Substitutions in a minibinder against a Thalassolituus NlpC/P60 family protein

The target is an NlpC/P60 family protein from Thalassolituus.

Target sequence: MLSRFVQLLRPLIHTLSLSVLLLLSGCSGFQALPTSNDPGASIQNPDVRSVLYREYETWRGAPYRLGGLSERGVDCSGLVYLTFRDAFATPLPRTTRKQSTKGEPVSRHALQSGDLVFFQTGVNTRHVGIYIEQNKFLHASTSRGVMVSYLTSDYWDARFTHARRIPIQ

Starting binder sequence: DEAIDEVARAFNRFERRFLRFRERIIDRMQRLLRENPDDGELRRQYAETAEALDEVLDVLQIIWVAIKRARAAAAAQ

The predicted pose of the binder on its target:
Amino acid sequence: MLSRFVQLLRPLIHTLSLSVLLLLSGCSGFQALPTSNDPGASIQNPDVRSVLYREYETWRGAPYRLGGLSERGVDCSGLVYLTFRDAFATPLPRTTRKQSTKGEPVSRHALQSGDLVFFQTGVNTRHVGIYIEQNKFLHASTSRGVMVSYLTSDYWDARFTHARRIPIQ
Amino acid sequence: DEAIDEVARAFNRFERRFLRFRERIIDRMQRLLRENPDDGELRRQYAETAEALDEVLDVLQIIWVAIKRARAAAAAQ
Repeated sequence: MLSRFVQLLRPLIHTLSLSVLLLLSGCSGFQALPTSNDPGASIQNPDVRSVLYREYETWRGAPYRLGGLSERGVDCSGLVYLTFRDAFATPLPRTTRKQSTKGEPVSRHALQSGDLVFFQTGVNTRHVGIYIEQNKFLHASTSRGVMVSYLTSDYWDARFTHARRIPIQ
Repeated sequence: DEAIDEVARAFNRFERRFLRFRERIIDRMQRLLRENPDDGELRRQYAETAEALDEVLDVLQIIWVAIKRARAAAAAQ
């Protein structure tokens, strides 16, 4: 019953958000503001790497929680969502599935700080993390919470599927 | 400037209330699934509800970024 109510609100919420975006654009000169992320998403920028280490220090000790969006518990896509929203002012969709098709594809050999790395961890289970450097990535592990892991470990290497580069604004 | 700040504050109040609502719904349904692990209908209802709540989050994030950019543009003047 509650899910039907939320589902009926979906089309109204989407139309309302479009109207709000149009009103804000007209009132603020929104289109005239240059982005701060002009040079190729600044992914080679040492600031992106240092931001990711600060995010790790902020989040370390936070447990994994399916659907979670706080330091009391966060899931893999939730950590990505919050990091990009709060540190990079960059909207991403909430779920791993929707995140897996955003931005541009990146080969594993061309990974840069801030790239999203995706894994197949079960038959219908995906996982996502944020590449830092030197084969390290930040993620919320289901068993150990927020941590840094290596793409070259046997477990993650076997499960890697693809990577995506998100323009950072 | 003051109008943009009022919108930002109202949005932050709404977002906090929605996040609490979402957390309560997800926690309740996850508890029900732990108590009834073989209930396929309950599992379907959870997946649909979580997806709908996440779609609301996606919209709210787009609005939040637009407000943040509008405030930055106003401050640059």

All structures and binding outcomes described here are a model's predictions, and none has been measured in an experiment.

The first mutant changes the binder's Ala70 to Gly, and the substitution is predicted to be neutral. This position, in the binder's second helix, makes no lasting contact with the target as either residue. Glycine usually costs a helix some stability, but any such cost goes unnoticed here. The starting binder remains the working design.

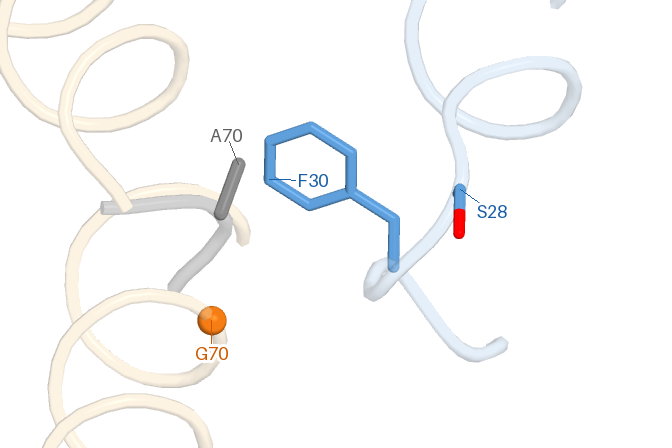
Ala70 to Gly near target Ser28 and Phe30, with the old side chain in gray, the new one in orange and target residues in blue. In every panel, a dashed line is a polar contact in that particular model; a bond that most other predictions lack is treated as absent in the text.

The next mutant combines Ala3 to Leu in the first helix with Leu57 to Ala in the second, and computed binding goes up. Ala3 has no stable contact, and leucine there only grazes the target's Cys27. At position 57, the backbone hydrogen bond to target Tyr81 survives, while the leucine's packing against target Arg94 is lost. Farther along the helix, the binder's Val65 now rests against target Arg85, and its Lys68 and Arg69 hydrogen bond to the backbones of target Asp86 and Ala89, respectively. A smaller residue at 57 may let the helix settle differently, but neither substitution is tested alone, so neither can take the credit. Both enter the working design.

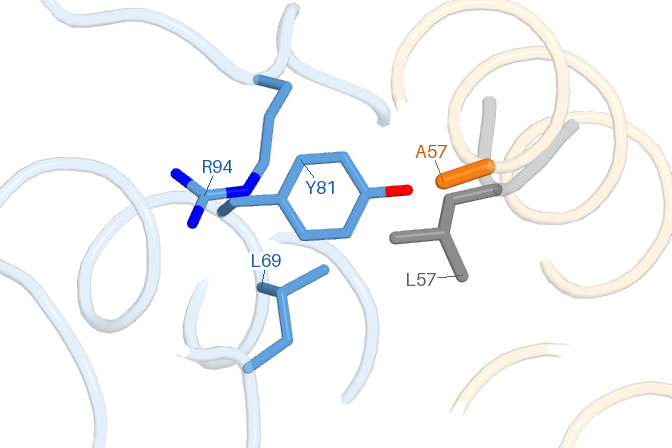
Leu57 to Ala, shown with target Leu69, Tyr81 and Arg94.

With Arg22 to Tyr, in the first helix, the binder outperforms the working design in silico. The arginine hydrogen bonds to the backbone of target Gly67 and lies against target Leu69, but it also puts a positive charge close to target Arg94. Tyrosine packs against all three and hydrogen bonds to Arg94, so the gain plausibly comes from replacing a repulsion with a broad, uncharged ring and a hydroxyl group.

The surrounding contacts shift too. The binder's Glu23 trades its salt bridge with target Arg65 for packing and a backbone hydrogen bond at target Leu69, its Phe14 meets target Ile13, and its Arg20 is no longer near the like-charged target Arg72. The binder's Gln30 loses a hydrogen bond to the backbone of target Leu66. Tyr22 is carried forward.

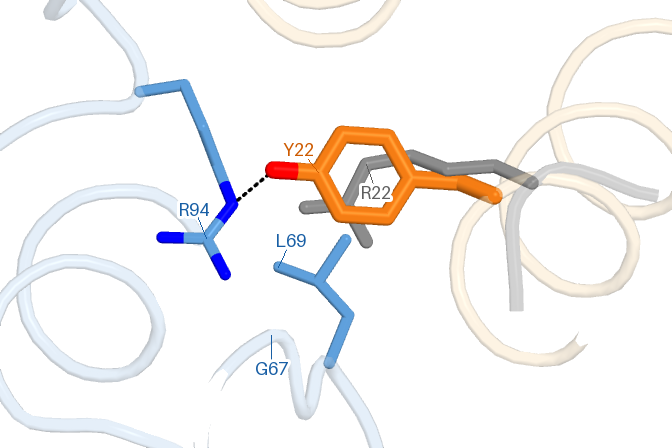
Arg22 to Tyr, shown with target Gly67, Leu69 and Arg94.

One helical turn away, Ile26 to Phe makes computed binding go down sharply. Isoleucine only brushes the target's loop residues Leu66 and Gly67, whereas phenylalanine presses against Gly67. The contacts do not explain the drop, though a rigid ring may be too bulky for this spot. More contact does not always mean a better fit, and the working design keeps Ile26.

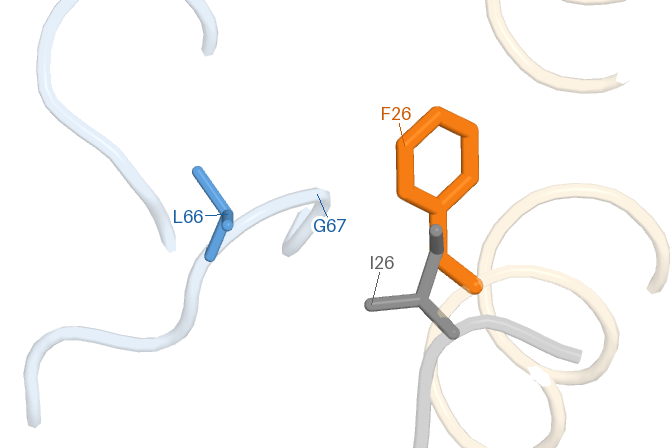
Ile26 to Phe, shown with target Leu66 and Gly67.

Val59 to Trp, in the second helix, leaves computed binding about where it was. Valine sits against Ile13 and His14 on the target's amino-terminal helix. Tryptophan gives up Ile13, reaches target Ser17 and adds a hydrogen bond to His14. The position seems to have room for a large side chain, with gains and losses roughly cancelling. Val59 stays.

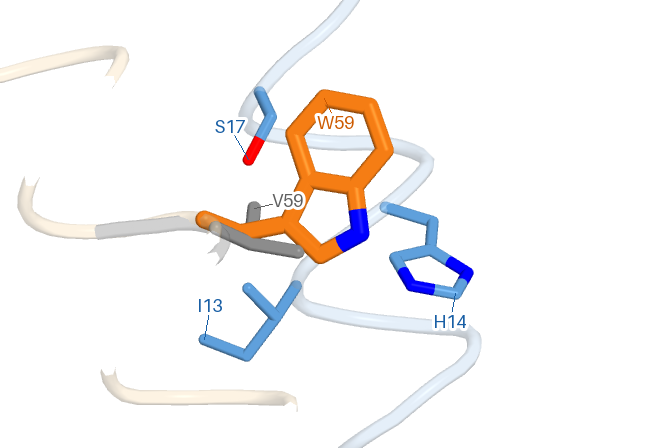
Val59 to Trp, shown with target Ile13, His14 and Ser17.

A mutant carrying both Glu23 to Ala and Arg69 to Lys is far less likely to bind, by the model. In the working design, Glu23 lies along target Gly68 and Leu69 and hydrogen bonds to the backbones of Leu69 and Ser70 and to the Ser70 side chain. The binder's Arg69, late in the second helix, touches target Pro34 and hydrogen bonds to the backbone of target Ala89. The model cannot place the mutant with confidence, so there are no new contacts to compare. Alanine has no polar side chain, and lysine keeps arginine's charge without its flat guanidinium group. Either loss could be responsible, and neither substitution is kept.

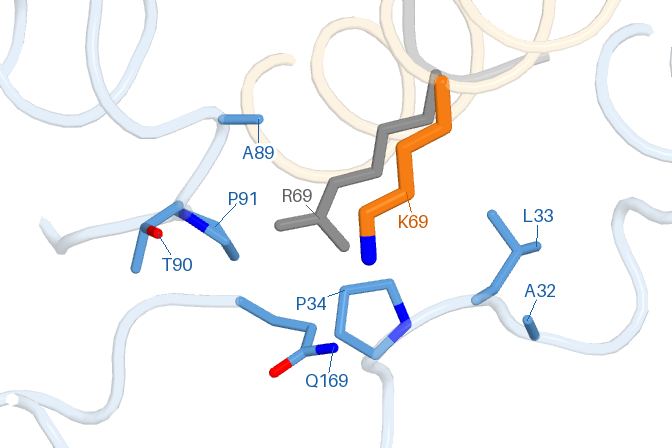
Arg69 to Lys, shown with target residues including Pro34, Ala89 and Gln169.

On its own, Arg69 to Gln is predicted to be strongly deleterious. The arginine's contacts with target Pro34 and the Ala89 backbone give way to packing on target Leu33 and a hydrogen bond to target Gln169. The binder's Gln30 also regains its bond to the backbone of target Leu66, but these additions evidently do not compensate. Arginine's reach and hydrogen-bonding group may be what holds this end of the helix in place. That would also fit the lysine mutant, although its second substitution clouds the comparison. Arg69 is retained.

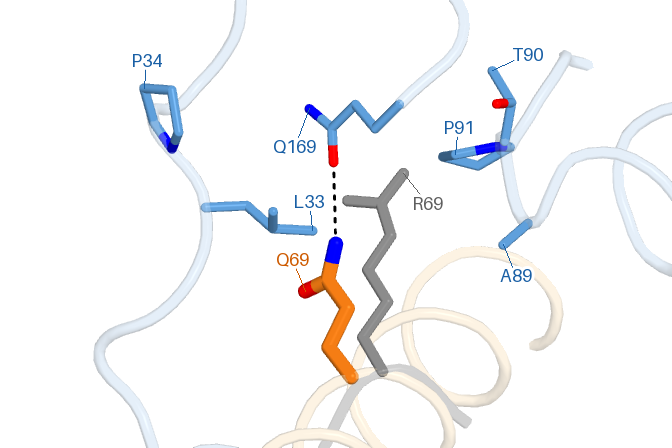
Arg69 to Gln, shown with target residues including Leu33, Pro34, Ala89 and Gln169.

Changing Glu48 to Gln makes no appreciable difference to computed binding. Both side chains, early in the second helix, only skim the target's Ser3 and Gln7. The substitution removes a negative charge while preserving shape, so that charge seems to matter little at this edge of the interface. The working design is unchanged.

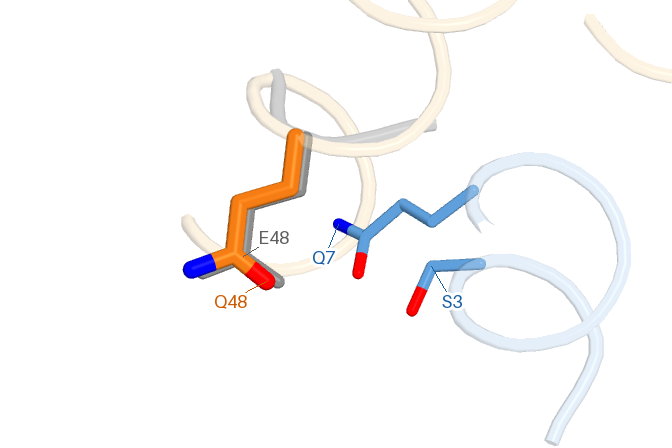
Glu48 to Gln, shown with target Ser3 and Gln7.

Phe18 to Leu, in the first helix, underperforms by a wide margin in silico. The phenylalanine has only a glancing contact with target Leu9, and the leucine mutant yields no reliable placement on the target. So faint a contact does not account for the result. The ring may instead support the packing between the binder's own helices, a role that target contacts would not reveal. Phe18 stays.

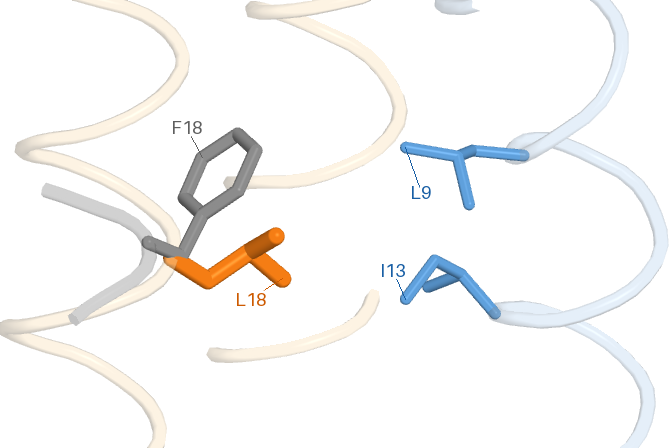
Phe18 to Leu, shown with target Leu9 and Ile13.

When Thr49 is changed to His, computed binding goes down steeply. Threonine, in the second helix, nestles against Leu2 and Ser3 at the very start of the target. Histidine keeps both contacts and adds a hydrogen bond to the Ser3 backbone, yet elsewhere the binder's Glu23 loses its hydrogen bond to the side chain of target Ser70. One possible reading is that the larger residue nudges the whole binder, so that a local gain costs a distant contact. The working design keeps Thr49.

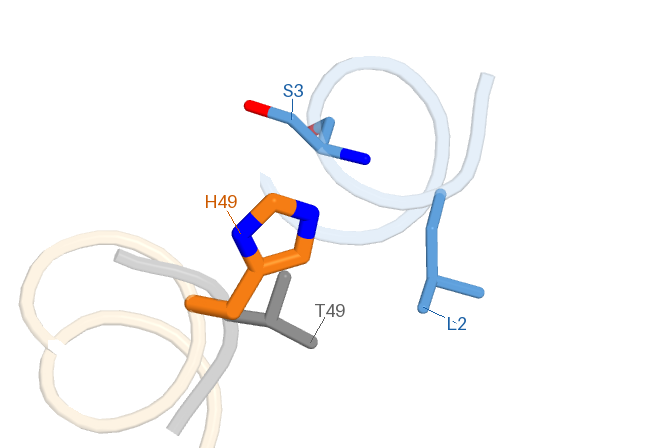
Thr49 to His, shown with target Leu2 and Ser3.

Trp64 to His is predicted to be beneficial. Both rings, on the second helix, lie against target Arg85, and the only added contact is the binder's Lys68 packing on target Ala89. The contacts give little explanation, though a smaller, more polar ring may suit the charged surface around target Arg85 and Asp86 and let the helix sit closer. His64 joins the working design.

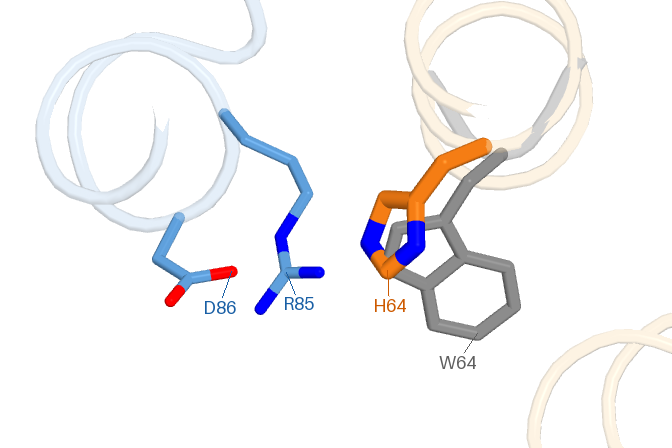
Trp64 to His, shown with target Arg85 and Asp86.

The mutant with Gln61 to Met and Lys68 to Thr is about as likely to bind as the working design, by the model. Gln61 packs among target Tyr81, Arg85 and Pro91 and hydrogen bonds to the Tyr81 backbone. Methionine loses that bond but keeps the packing and extends it to target Leu92. Threonine at 68 loses lysine's hydrogen bonds to the backbones of target Arg85 and Asp86 and scarcely reaches target Ala89, while the binder's Val65 comes away from Arg85. Both substitutions may be harmless, or one may offset the other. Neither is adopted.

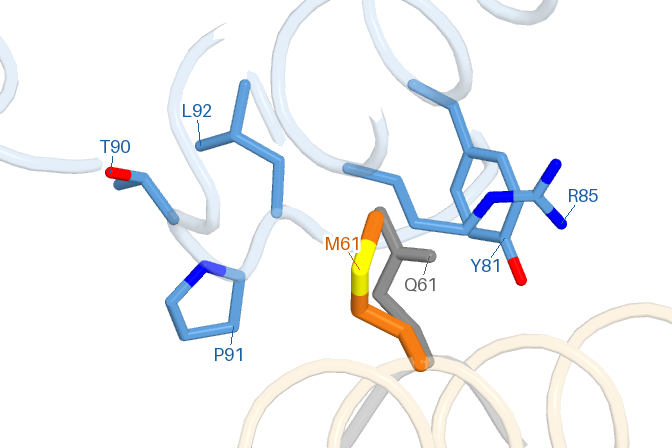
Gln61 to Met, shown with target Tyr81, Arg85, Thr90, Pro91 and Leu92.

Pairing Lys68 to His with Gln77 to Met is predicted to be neutral. Histidine stays against target Ala89 but lacks lysine's backbone hydrogen bonds. The binder's Val65 again loses target Arg85, and its Arg20 comes near the like-charged target Arg72. Position 77, at the binder's tip, has no steady contact either way, which suggests that the bonds made by Lys68 are dispensable. The working design stays as it is.

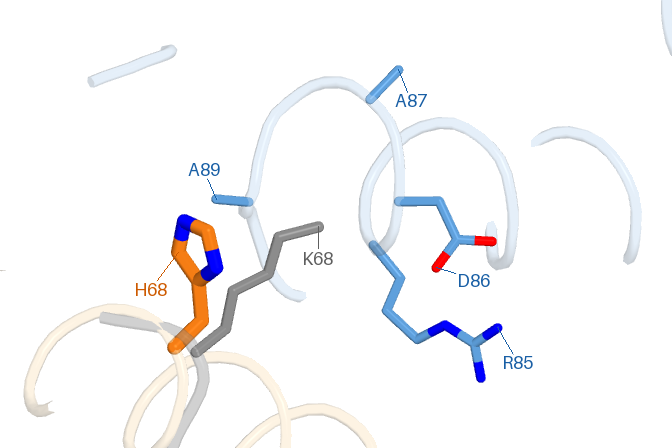
Lys68 to His, shown with target Arg85, Asp86, Ala87 and Ala89.

With Tyr22 to His, the binder is less likely to bind, by the model. Tyrosine spans target Gly67, Leu69 and Arg94 and hydrogen bonds to Arg94, while histidine keeps only a faint contact with Gly67. Taken with the earlier arginine, this suggests that avoiding a positive charge is not enough, and that the side chain also needs the size to reach across the site. Tyr22 remains.

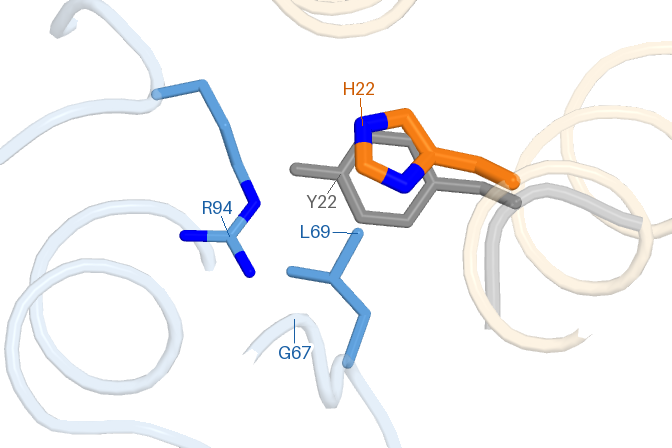
Tyr22 to His, shown with target Gly67, Leu69 and Arg94.

Leu19 to Val, in the first helix, performs on a par with the working design in silico. Either residue packs against target Leu69. The binder's Glu23 shifts its packing from that leucine to target Arg65, and its Lys68 loses the hydrogen bond to the backbone of target Arg85, without evident cost. A smaller hydrophobic side chain appears sufficient here, but with no gain, Leu19 is kept.

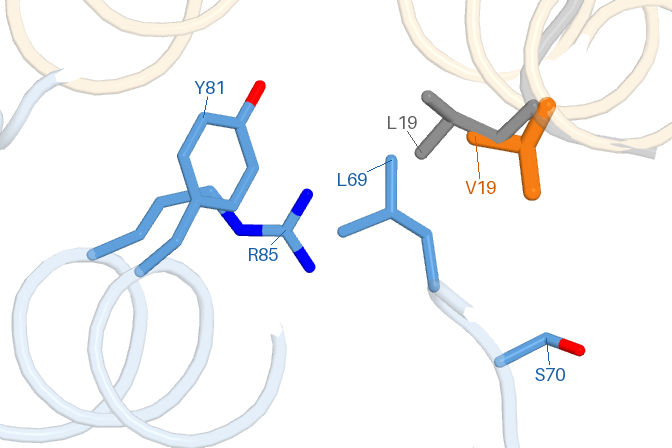
Leu19 to Val, shown with target Leu69, Ser70, Tyr81 and Arg85.

For Lys68 to Arg, computed binding holds steady. Arginine reproduces lysine's hydrogen bonds to the backbones of target Arg85 and Asp86 and its packing on target Ala89, though the binder's Val65 loses contact with Arg85. Since mutants with threonine and histidine here are also neutral, the position appears tolerant. Lys68 stays.

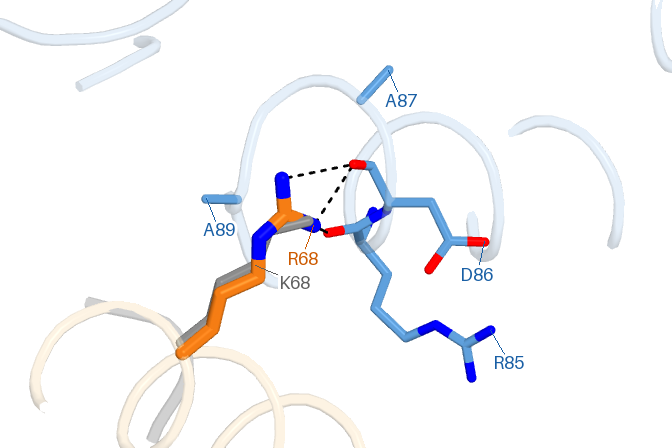
Lys68 to Arg, shown with target Arg85, Asp86, Ala87 and Ala89.

The best design overall carries Ala3 to Leu, Arg22 to Tyr, Leu57 to Ala and Trp64 to His. It far outperforms the starting binder in silico, and its interface is predicted with confidence.

Final binder sequence: DELIDEVARAFNRFERRFLRFYERIIDRMQRLLRENPDDGELRRQYAETAEALDEVADVLQIIHVAIKRARAAAAAQ

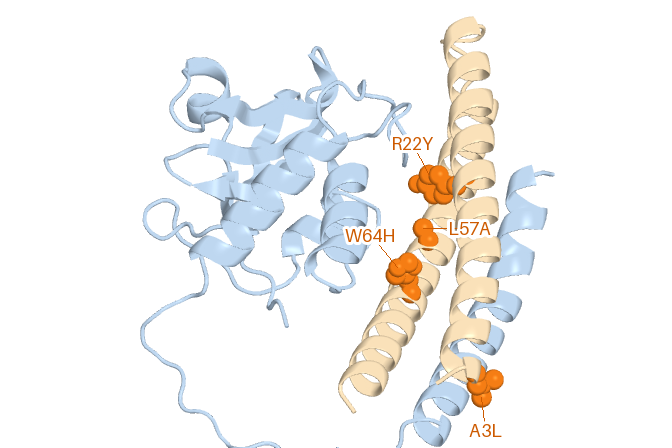
The final complex, with the target in pale blue, the binder in pale orange and the side chains that differ from the start as orange spheres.

The predictions favor a binder whose first helix engages the target's loop from Leu66 to Ser70. Binder position 22 does best with a large, uncharged ring that can hydrogen bond to target Arg94, with tyrosine preferred over arginine and histidine. Beside it, Glu23 hydrogen bonds to the loop, although it is never changed alone. On the second helix, the model favors histidine over tryptophan at 64, against target Arg85, and arginine at 69, reaching the backbone of target Ala89. Alanine at 57, by target Tyr81 and Arg94, is favored in combination with Leu3.

Other contacts in the final model are untested by substitution. The binder's Glu15, Glu55 and Asp58 form salt bridges with target Arg85, Arg10 and Lys98, respectively, and its Phe14, Phe21, Ile25, Leu53 and Val56 cover the hydrophobic Leu2, Val6 and Ile13 of the target's amino-terminal helix.

Binder positions 19, 48, 59, 68 and 70 tolerate the substitutions tried, as do 61 and 77 in paired mutants. The predictions argue against a positive charge at 22 beside target Arg94, rings in place of Ile26 or Thr49, shrinking Phe18 to leucine, and giving up Arg69.